Designing an antibody Fv against the arsenical resistance repressor ArsD

The site on bacterial ArsD posed a mixed chemical problem. A loop rich in glycine and cysteine offered exposed backbone but few large side chains to grip, while the neighbouring helices set hydrophobic residues beside glutamates. A binder had to cover the nonpolar surface without stranding polar groups away from water. All structures and changes in binding described here came from computation, not experiment.

Target sequence: MKKILIYDPAMCCASGVCGPEVDPLLPRFAGMLAQLEGQGVEVERYNLAQQPIAFAQNTDVRAVLEKEGPEALPLIYIDGELVMQGRYPEMEERGAWVKQARQATAEISSE

Starting heavy and light chains: VH: EVQLVESGGGLVQPGGSLRLSCAASGLTLSKYAMRWVRQAPGKGLEWVSLIYSDGSTYYADSVKGRFIISRHNSKNILYLQMNSLRAEDTAVYFCARTSKSNVTDVWGQGTAVTVSA VL: DIQLTQSPSFLSASVGDRVTITCRASQGITYNLAWYQQKPGRAPKLLIYAGILRHSGVPSRFSGSGSGTVFTLTISSLQPEDFATYYCQQYYSYRWTFGQGTKLEIK

Predicted structure:
């Protein structure tokens, strides 16, 4: 089963203390993930403000953060391979993303 | 390289005014939450003021109504206008940048303010 | 406001020692805690954020642990350059508060 792991930055808190910043890519990204989940792709998301232990326990994530700092977030993995950092995919990238997710799992299975 | 450099500190009498500046290089100030933090001689750190990327401002109770945080976006300079200064405002004043992950990783070197008769 | 209390306020140790500094919050702050190192006449330097994550460029001998109300900074093998004052800081609220500091002296 294909798996997407997303390590999200802290995001502004619900109280508005950080300022109410809405990244227009976030609703579209959530919609893309929901579509992939409907096609059998597992999706796990971790938030730095709520689950920093998940960031510390993933050796690759911790190494990226120790080298580049938290500006490297988000970190997005498909089947264990880092495919994007520092941004979310644009709508134009959506097709390539779906293909890459399906292809990575198929390559592992054929061995 | 990302840098913050404070200036404008000095000696001022009680009741006087002073404007601090924080010049940024390697970052666009208006994209980040920016803060002033002060440290009185031999004491710890105390938050003073905050400006968010959307321009909203907040102040510690000890300075509210006397201090005004602002920024000049095209000059990339953060300001702290300090009015009605008191002896207890004597401190080194730092500016600091908070990253998109709510982490404060860039600090200036500080500028010293002394309020005495 | 959220009060942070550090212990100890003063610590004397030898090069190579393992030292631990504790920060207690007056209410739960989840993981919204940072640790800073400050040398005299210098700006604070971020060591740890999110309670447990080492900032880039910070030596691996520095580590953070804890959540909620109790947090710990550990230096696993003290070096001469670690002589400084250490502060914890909560950012659960925009109204930041800092611990009173821990002055670490090298014997």

Residues were numbered sequentially along each chain, not by an antibody scheme. Each candidate was built on, and compared with, the best design so far, called the reference.

The first candidate combined heavy Y52R with light T30E. Heavy Y52 had packed against target V17 and C18 and hydrogen-bonded to the V17 backbone, while light T30 had grazed target A49. Predicted affinity increased, and the pair entered the reference. The arginine only brushed target G16 and C18, and the glutamate target A49 and Q50, so the contacts did not explain the gain.

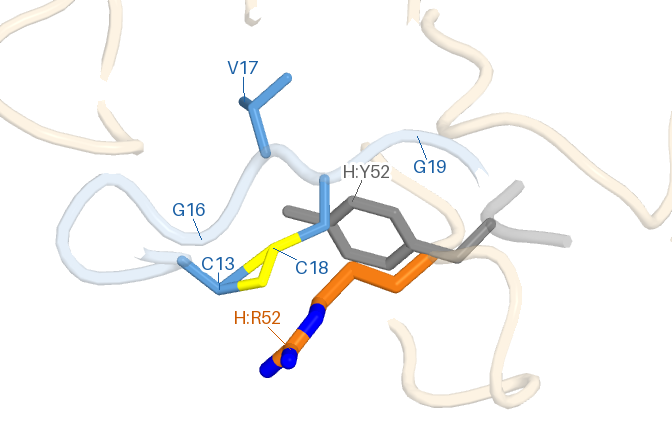
Heavy Y52R beside target G16, V17 and C18, with the old side chain gray, the new one orange and target residues blue. Each close-up shows one of several predicted models, with close polar atoms joined by dashes; the description keeps to bonds found in a majority of the models.

Heavy S101G came next, with light Y94R. The serine had hydrogen-bonded to the backbone of target P70, and the tyrosine had lain at the edge of target S15. Predicted affinity stayed about level, and the reference stood. Glycine gave up the bond, while arginine packed against target V17. Either both changes mattered little or they offset each other.

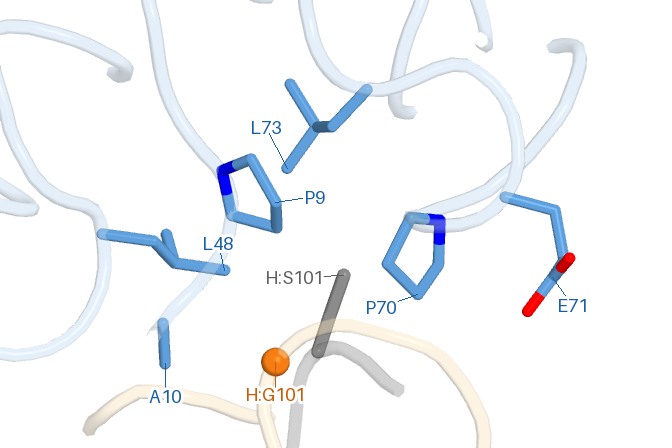
Heavy S101G near target P9, A10, L48 and P70.

Light Y49R and I52L altered two hydrophobic contacts: the framework tyrosine had rested on target L48 and P70, and the isoleucine on target P52 and I53. This candidate was a far poorer predicted binder and was dropped. It could not be placed reliably on the target. Putting a charge against nonpolar surface was a plausible cause, although the leucine may have contributed.

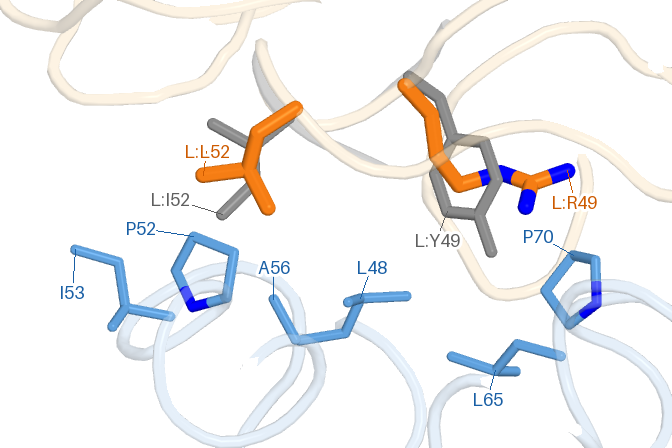
Light Y49R and I52L with target L48, P52, I53 and P70.

Heavy K100E was paired with heavy S101L. The lysine had packed against target E71 and hydrogen-bonded to it through its own backbone, and the serine had bonded to the target P70 backbone. The modelled interface deteriorated sharply, and both replacements were discarded. No dependable binding geometry emerged. The new glutamate may have repelled target E71, though crowding by leucine could not be excluded.

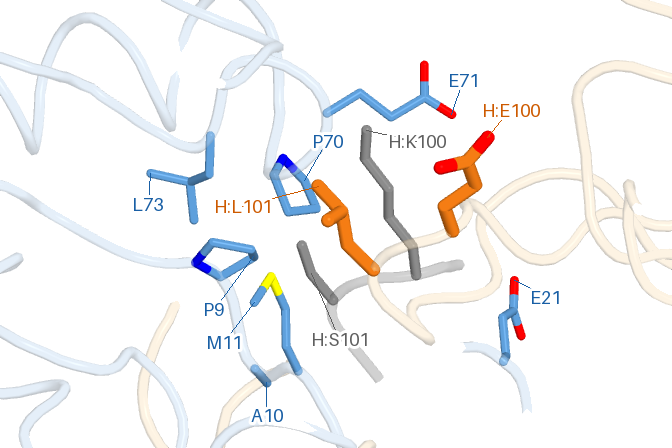
Heavy K100E and S101L near target P70, E71 and L73.

In the following candidate, light I52M accompanied light Y91L. The isoleucine had covered target P52 and I53, whereas the tyrosine had no consistent target contact. The pair was predicted to bind worse and was set aside. Methionine kept both contacts and reached target A56, leucine grazed target C13, and light A50 lost its packing on target P52. The longer methionine may have displaced its neighbour, or the missing ring may have loosened the antibody's own packing.

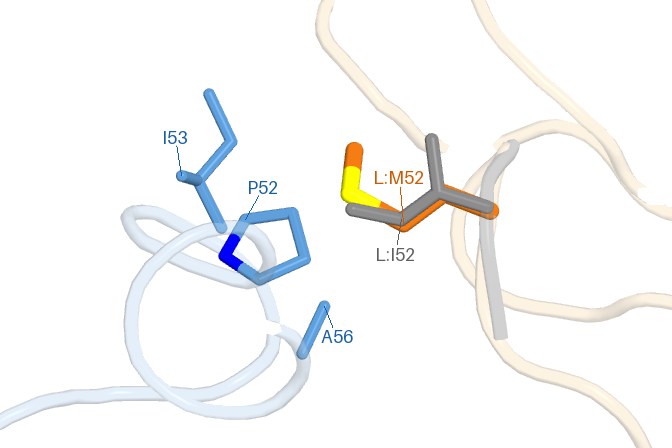
Light I52M against target P52, I53 and A56.

Heavy K100R was tested alone, replacing the lysine that lay against target E71. Predicted affinity was essentially unchanged, so lysine stayed. Arginine retained the backbone hydrogen bond, formed a salt bridge with target E71 and bonded to the backbones of target E71 and L73, while light L53 lost contact with target F55. Extra polar contacts may have brought little because they replaced bonds to water.

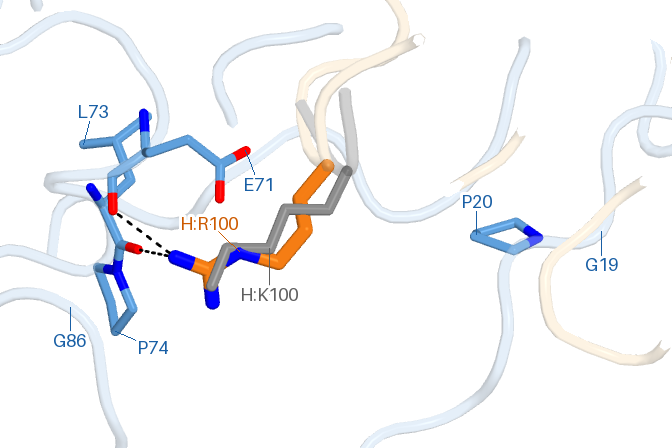
Heavy K100R beside target E71, L73 and G86.

Heavy K100S changed the same lysine at target E71, together with light L53I, where leucine had packed on target F55 and A56. Predicted affinity decreased, and the reference was retained. Serine hydrogen-bonded to target E71 but no longer packed against it. Isoleucine kept target A56 but missed F55, and light A50 gained target L48. Lost packing and lost positive charge were both plausible costs.

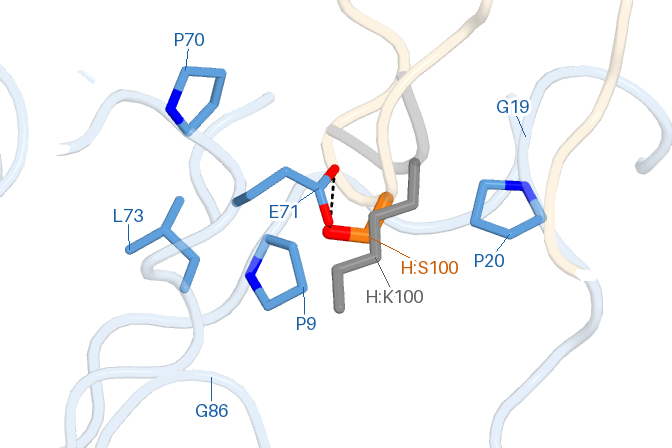
Heavy K100S near target P70, E71 and L73.

Light Y31N and I52V shrank two side chains that had both lain on target P52 and I53. The result was a poorer predicted binder, which was not kept. Valine preserved both contacts, while asparagine lost target I53 and made a backbone hydrogen bond with target A49. Light A50 shifted from target P52 to L48, and heavy D54 approached the like-charged target E21. Thinner hydrophobic cover, perhaps with that repulsion, probably outweighed the new hydrogen bonding.

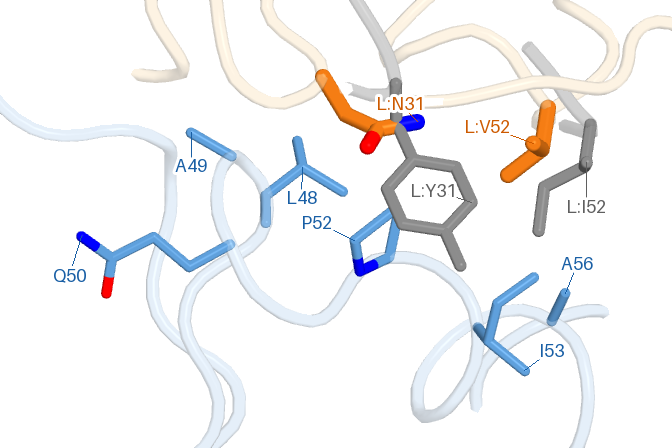
Light Y31N and I52V by target A49, P52 and I53.

Heavy S101V removed the hydroxyl that had bonded to the target P70 backbone. The candidate was predicted to bind about equally well and was not adopted. Valine packed on target L48 and P70, and heavy T98 and N102 engaged target G19, but heavy S99 and V103 lost target E71 and P70, respectively. As with glycine earlier, the serine's bond appeared dispensable.

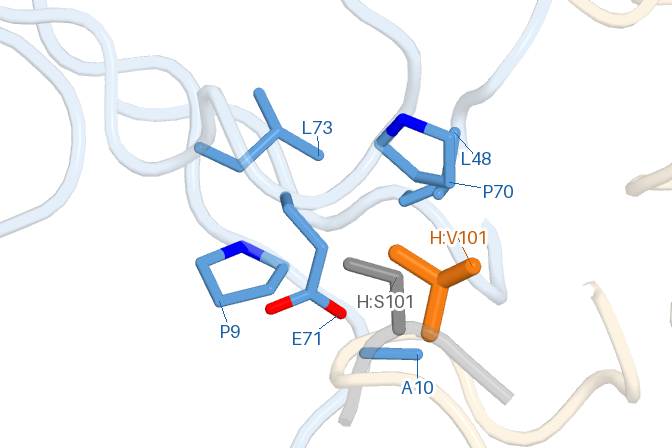
Heavy S101V near target L48 and P70.

Heavy R52F put an aromatic ring where arginine had brushed target G16 and C18. The modelled interface neither improved nor deteriorated, and arginine remained. Phenylalanine packed along target V17, C18 and G19, and heavy D54 reached target P20. More contact with this loop therefore did not guarantee a better prediction.

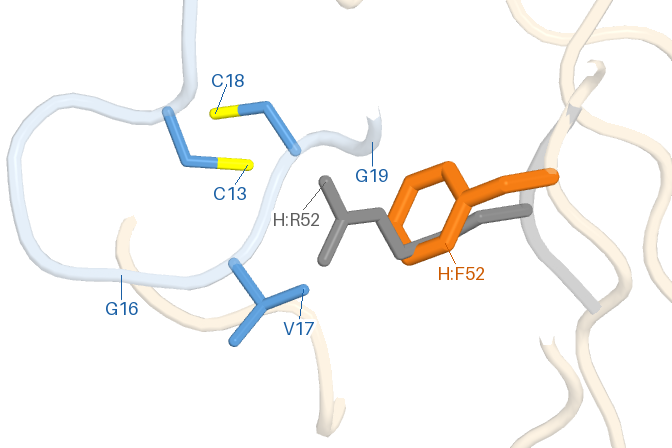
Heavy R52F alongside target V17, C18 and G19.

Light H55Y was combined with light W96L. The histidine had only skimmed target P70, and the tryptophan had no lasting target contact. The modelled interface improved, and both replacements were carried forward. Tyrosine packed on target P70, while leucine remained out of steady contact. Heavy Y32 and R97 now met target E71, and heavy K100 reached target P9, although heavy S99, S101 and V103 gave up interactions with target P70 or E71. An aromatic face suits a proline ring, but the smaller leucine may also have let the heavy chain resettle.

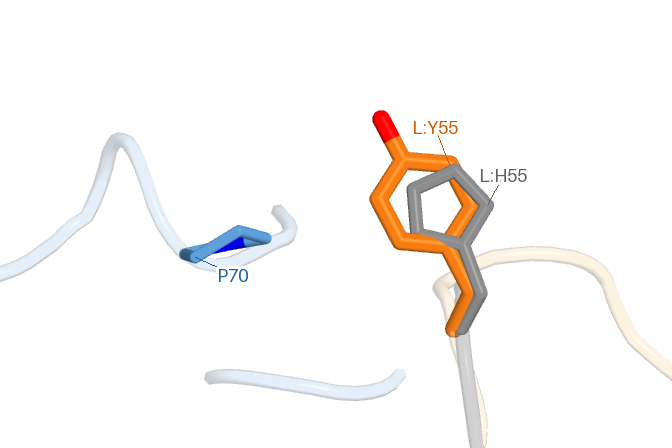
Light H55Y next to target P70.

Heavy S99T added a methyl group to a serine lying loosely beside target P70 and E71. Predicted affinity decreased, so serine was kept. Threonine packed on target E71, but heavy Y32 lost its hydrogen bond to that glutamate, heavy R97 its packing there, and heavy K100 its contact with target P9. Despite new contacts elsewhere, the branched side chain seemed to disrupt a more valuable arrangement.

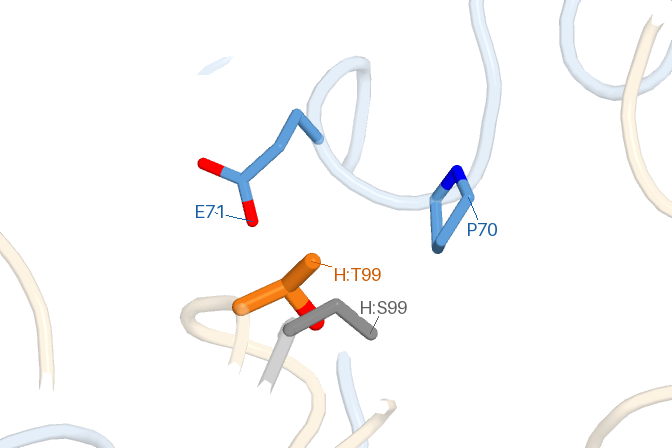
Heavy S99T beside target P70 and E71.

Heavy K100R returned, this time with heavy D54S. The aspartate had grazed target G19 and P20. The lysine by now packed on target P9 and E71 and hydrogen-bonded to the backbones of target A10, E71, L73 and G86. This candidate was predicted to bind worse and was rejected. Serine bonded to target E21 and arginine formed a salt bridge with target E71, but the bonds to the target backbone disappeared. Arginine, tolerated earlier, may have fitted poorly where lysine had become closely engaged, though the serine's share remained unknown.

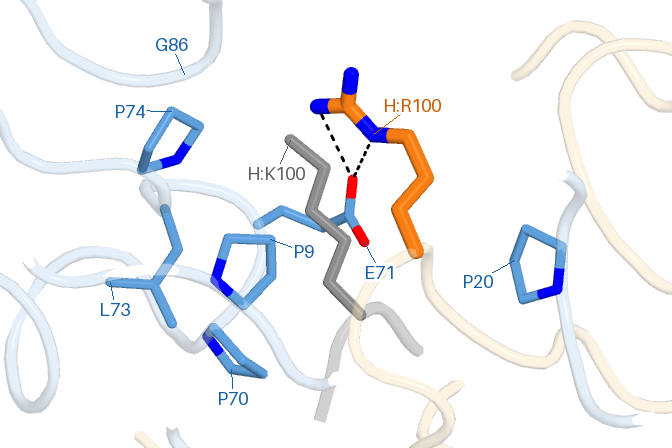
Heavy K100R among target P9, E71, L73 and G86.

Light S56A removed a hydroxyl from a residue that had loosely bordered target L65 through G69. The candidate was a better predicted binder and became the reference. Alanine packed against target E68. The serine had shown no hydrogen bond to the target, so a methyl group was probably cheaper to shield from water.

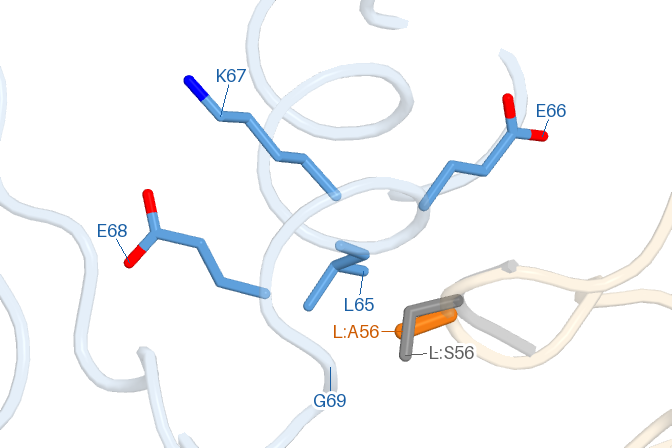
Light S56A along target L65, E66, K67, E68 and G69.

Heavy R35Y was tried with light S93H. Both old residues had only just reached target V17, and the serine also target S15. Predicted affinity increased, and both replacements were retained. Tyrosine packed on target V17 and histidine on target S15, while heavy R52 now hydrogen-bonded to the backbones of target A14 and G16 and packed on C18. The rings may have supported the loop in a position that arginine could grip, but their separate effects were unresolved.

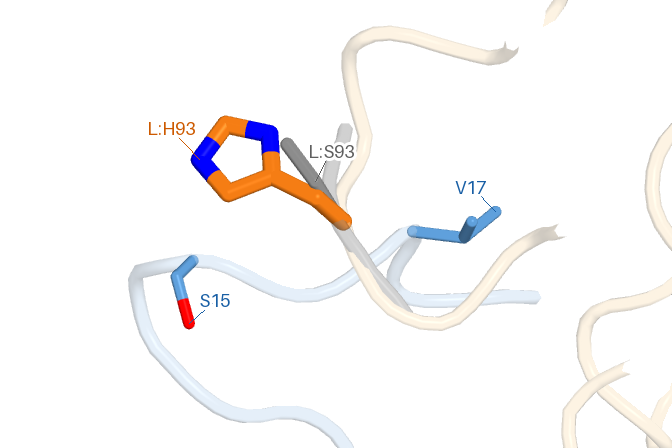
Light S93H near target S15 and V17.

That candidate was the best overall and was predicted to bind far better than the start, with a confidently modelled interface. It carried heavy R35Y and Y52R and light T30E, H55Y, S56A, S93H and W96L.

Final heavy and light chains: VH: EVQLVESGGGLVQPGGSLRLSCAASGLTLSKYAMYWVRQAPGKGLEWVSLIRSDGSTYYADSVKGRFIISRHNSKNILYLQMNSLRAEDTAVYFCARTSKSNVTDVWGQGTAVTVSA VL: DIQLTQSPSFLSASVGDRVTITCRASQGIEYNLAWYQQKPGRAPKLLIYAGILRYAGVPSRFSGSGSGTVFTLTISSLQPEDFATYYCQQYYHYRLTFGQGTKLEIK

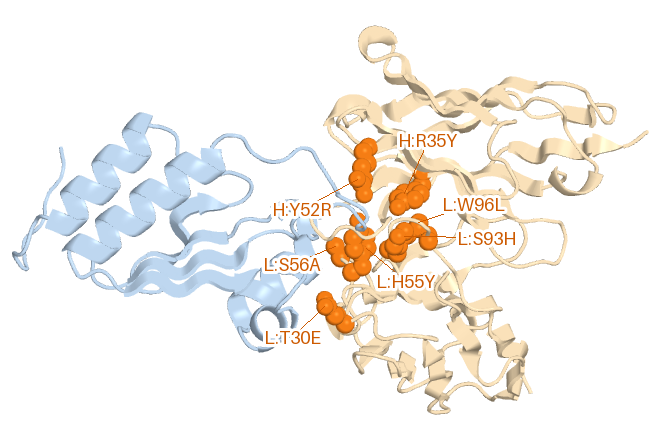
The whole final complex, with the target pale blue, the binder pale orange and side chains that differ from the start as orange spheres.

The predictions favored hydrophobic cover on the target's helices: light Y31 and I52 over target P52 and I53, light L53 over target F55 and A56, and tyrosines at light 49 and 55 against target P70. Beside target E68 they preferred alanine to serine at light 56, with light R54 keeping its salt bridge to target E66. Around target E71 they favored lysine at heavy 100, reaching backbone carbonyls and supported by heavy Y32, R97 and a small S99. The cysteine-rich loop was best matched by rings at heavy 35 and light 93, with heavy R52 and N102 donating hydrogen bonds to its backbone. Heavy 101 tolerated valine.

The predictions argued against branching at heavy 99 and, on evidence from paired replacements only, against acidic or short side chains at heavy 100, a charge at light 49, and thinner cover over target P52 and I53. A new salt bridge or hydrogen bond did not by itself raise predicted affinity, particularly when neighbouring contacts were lost.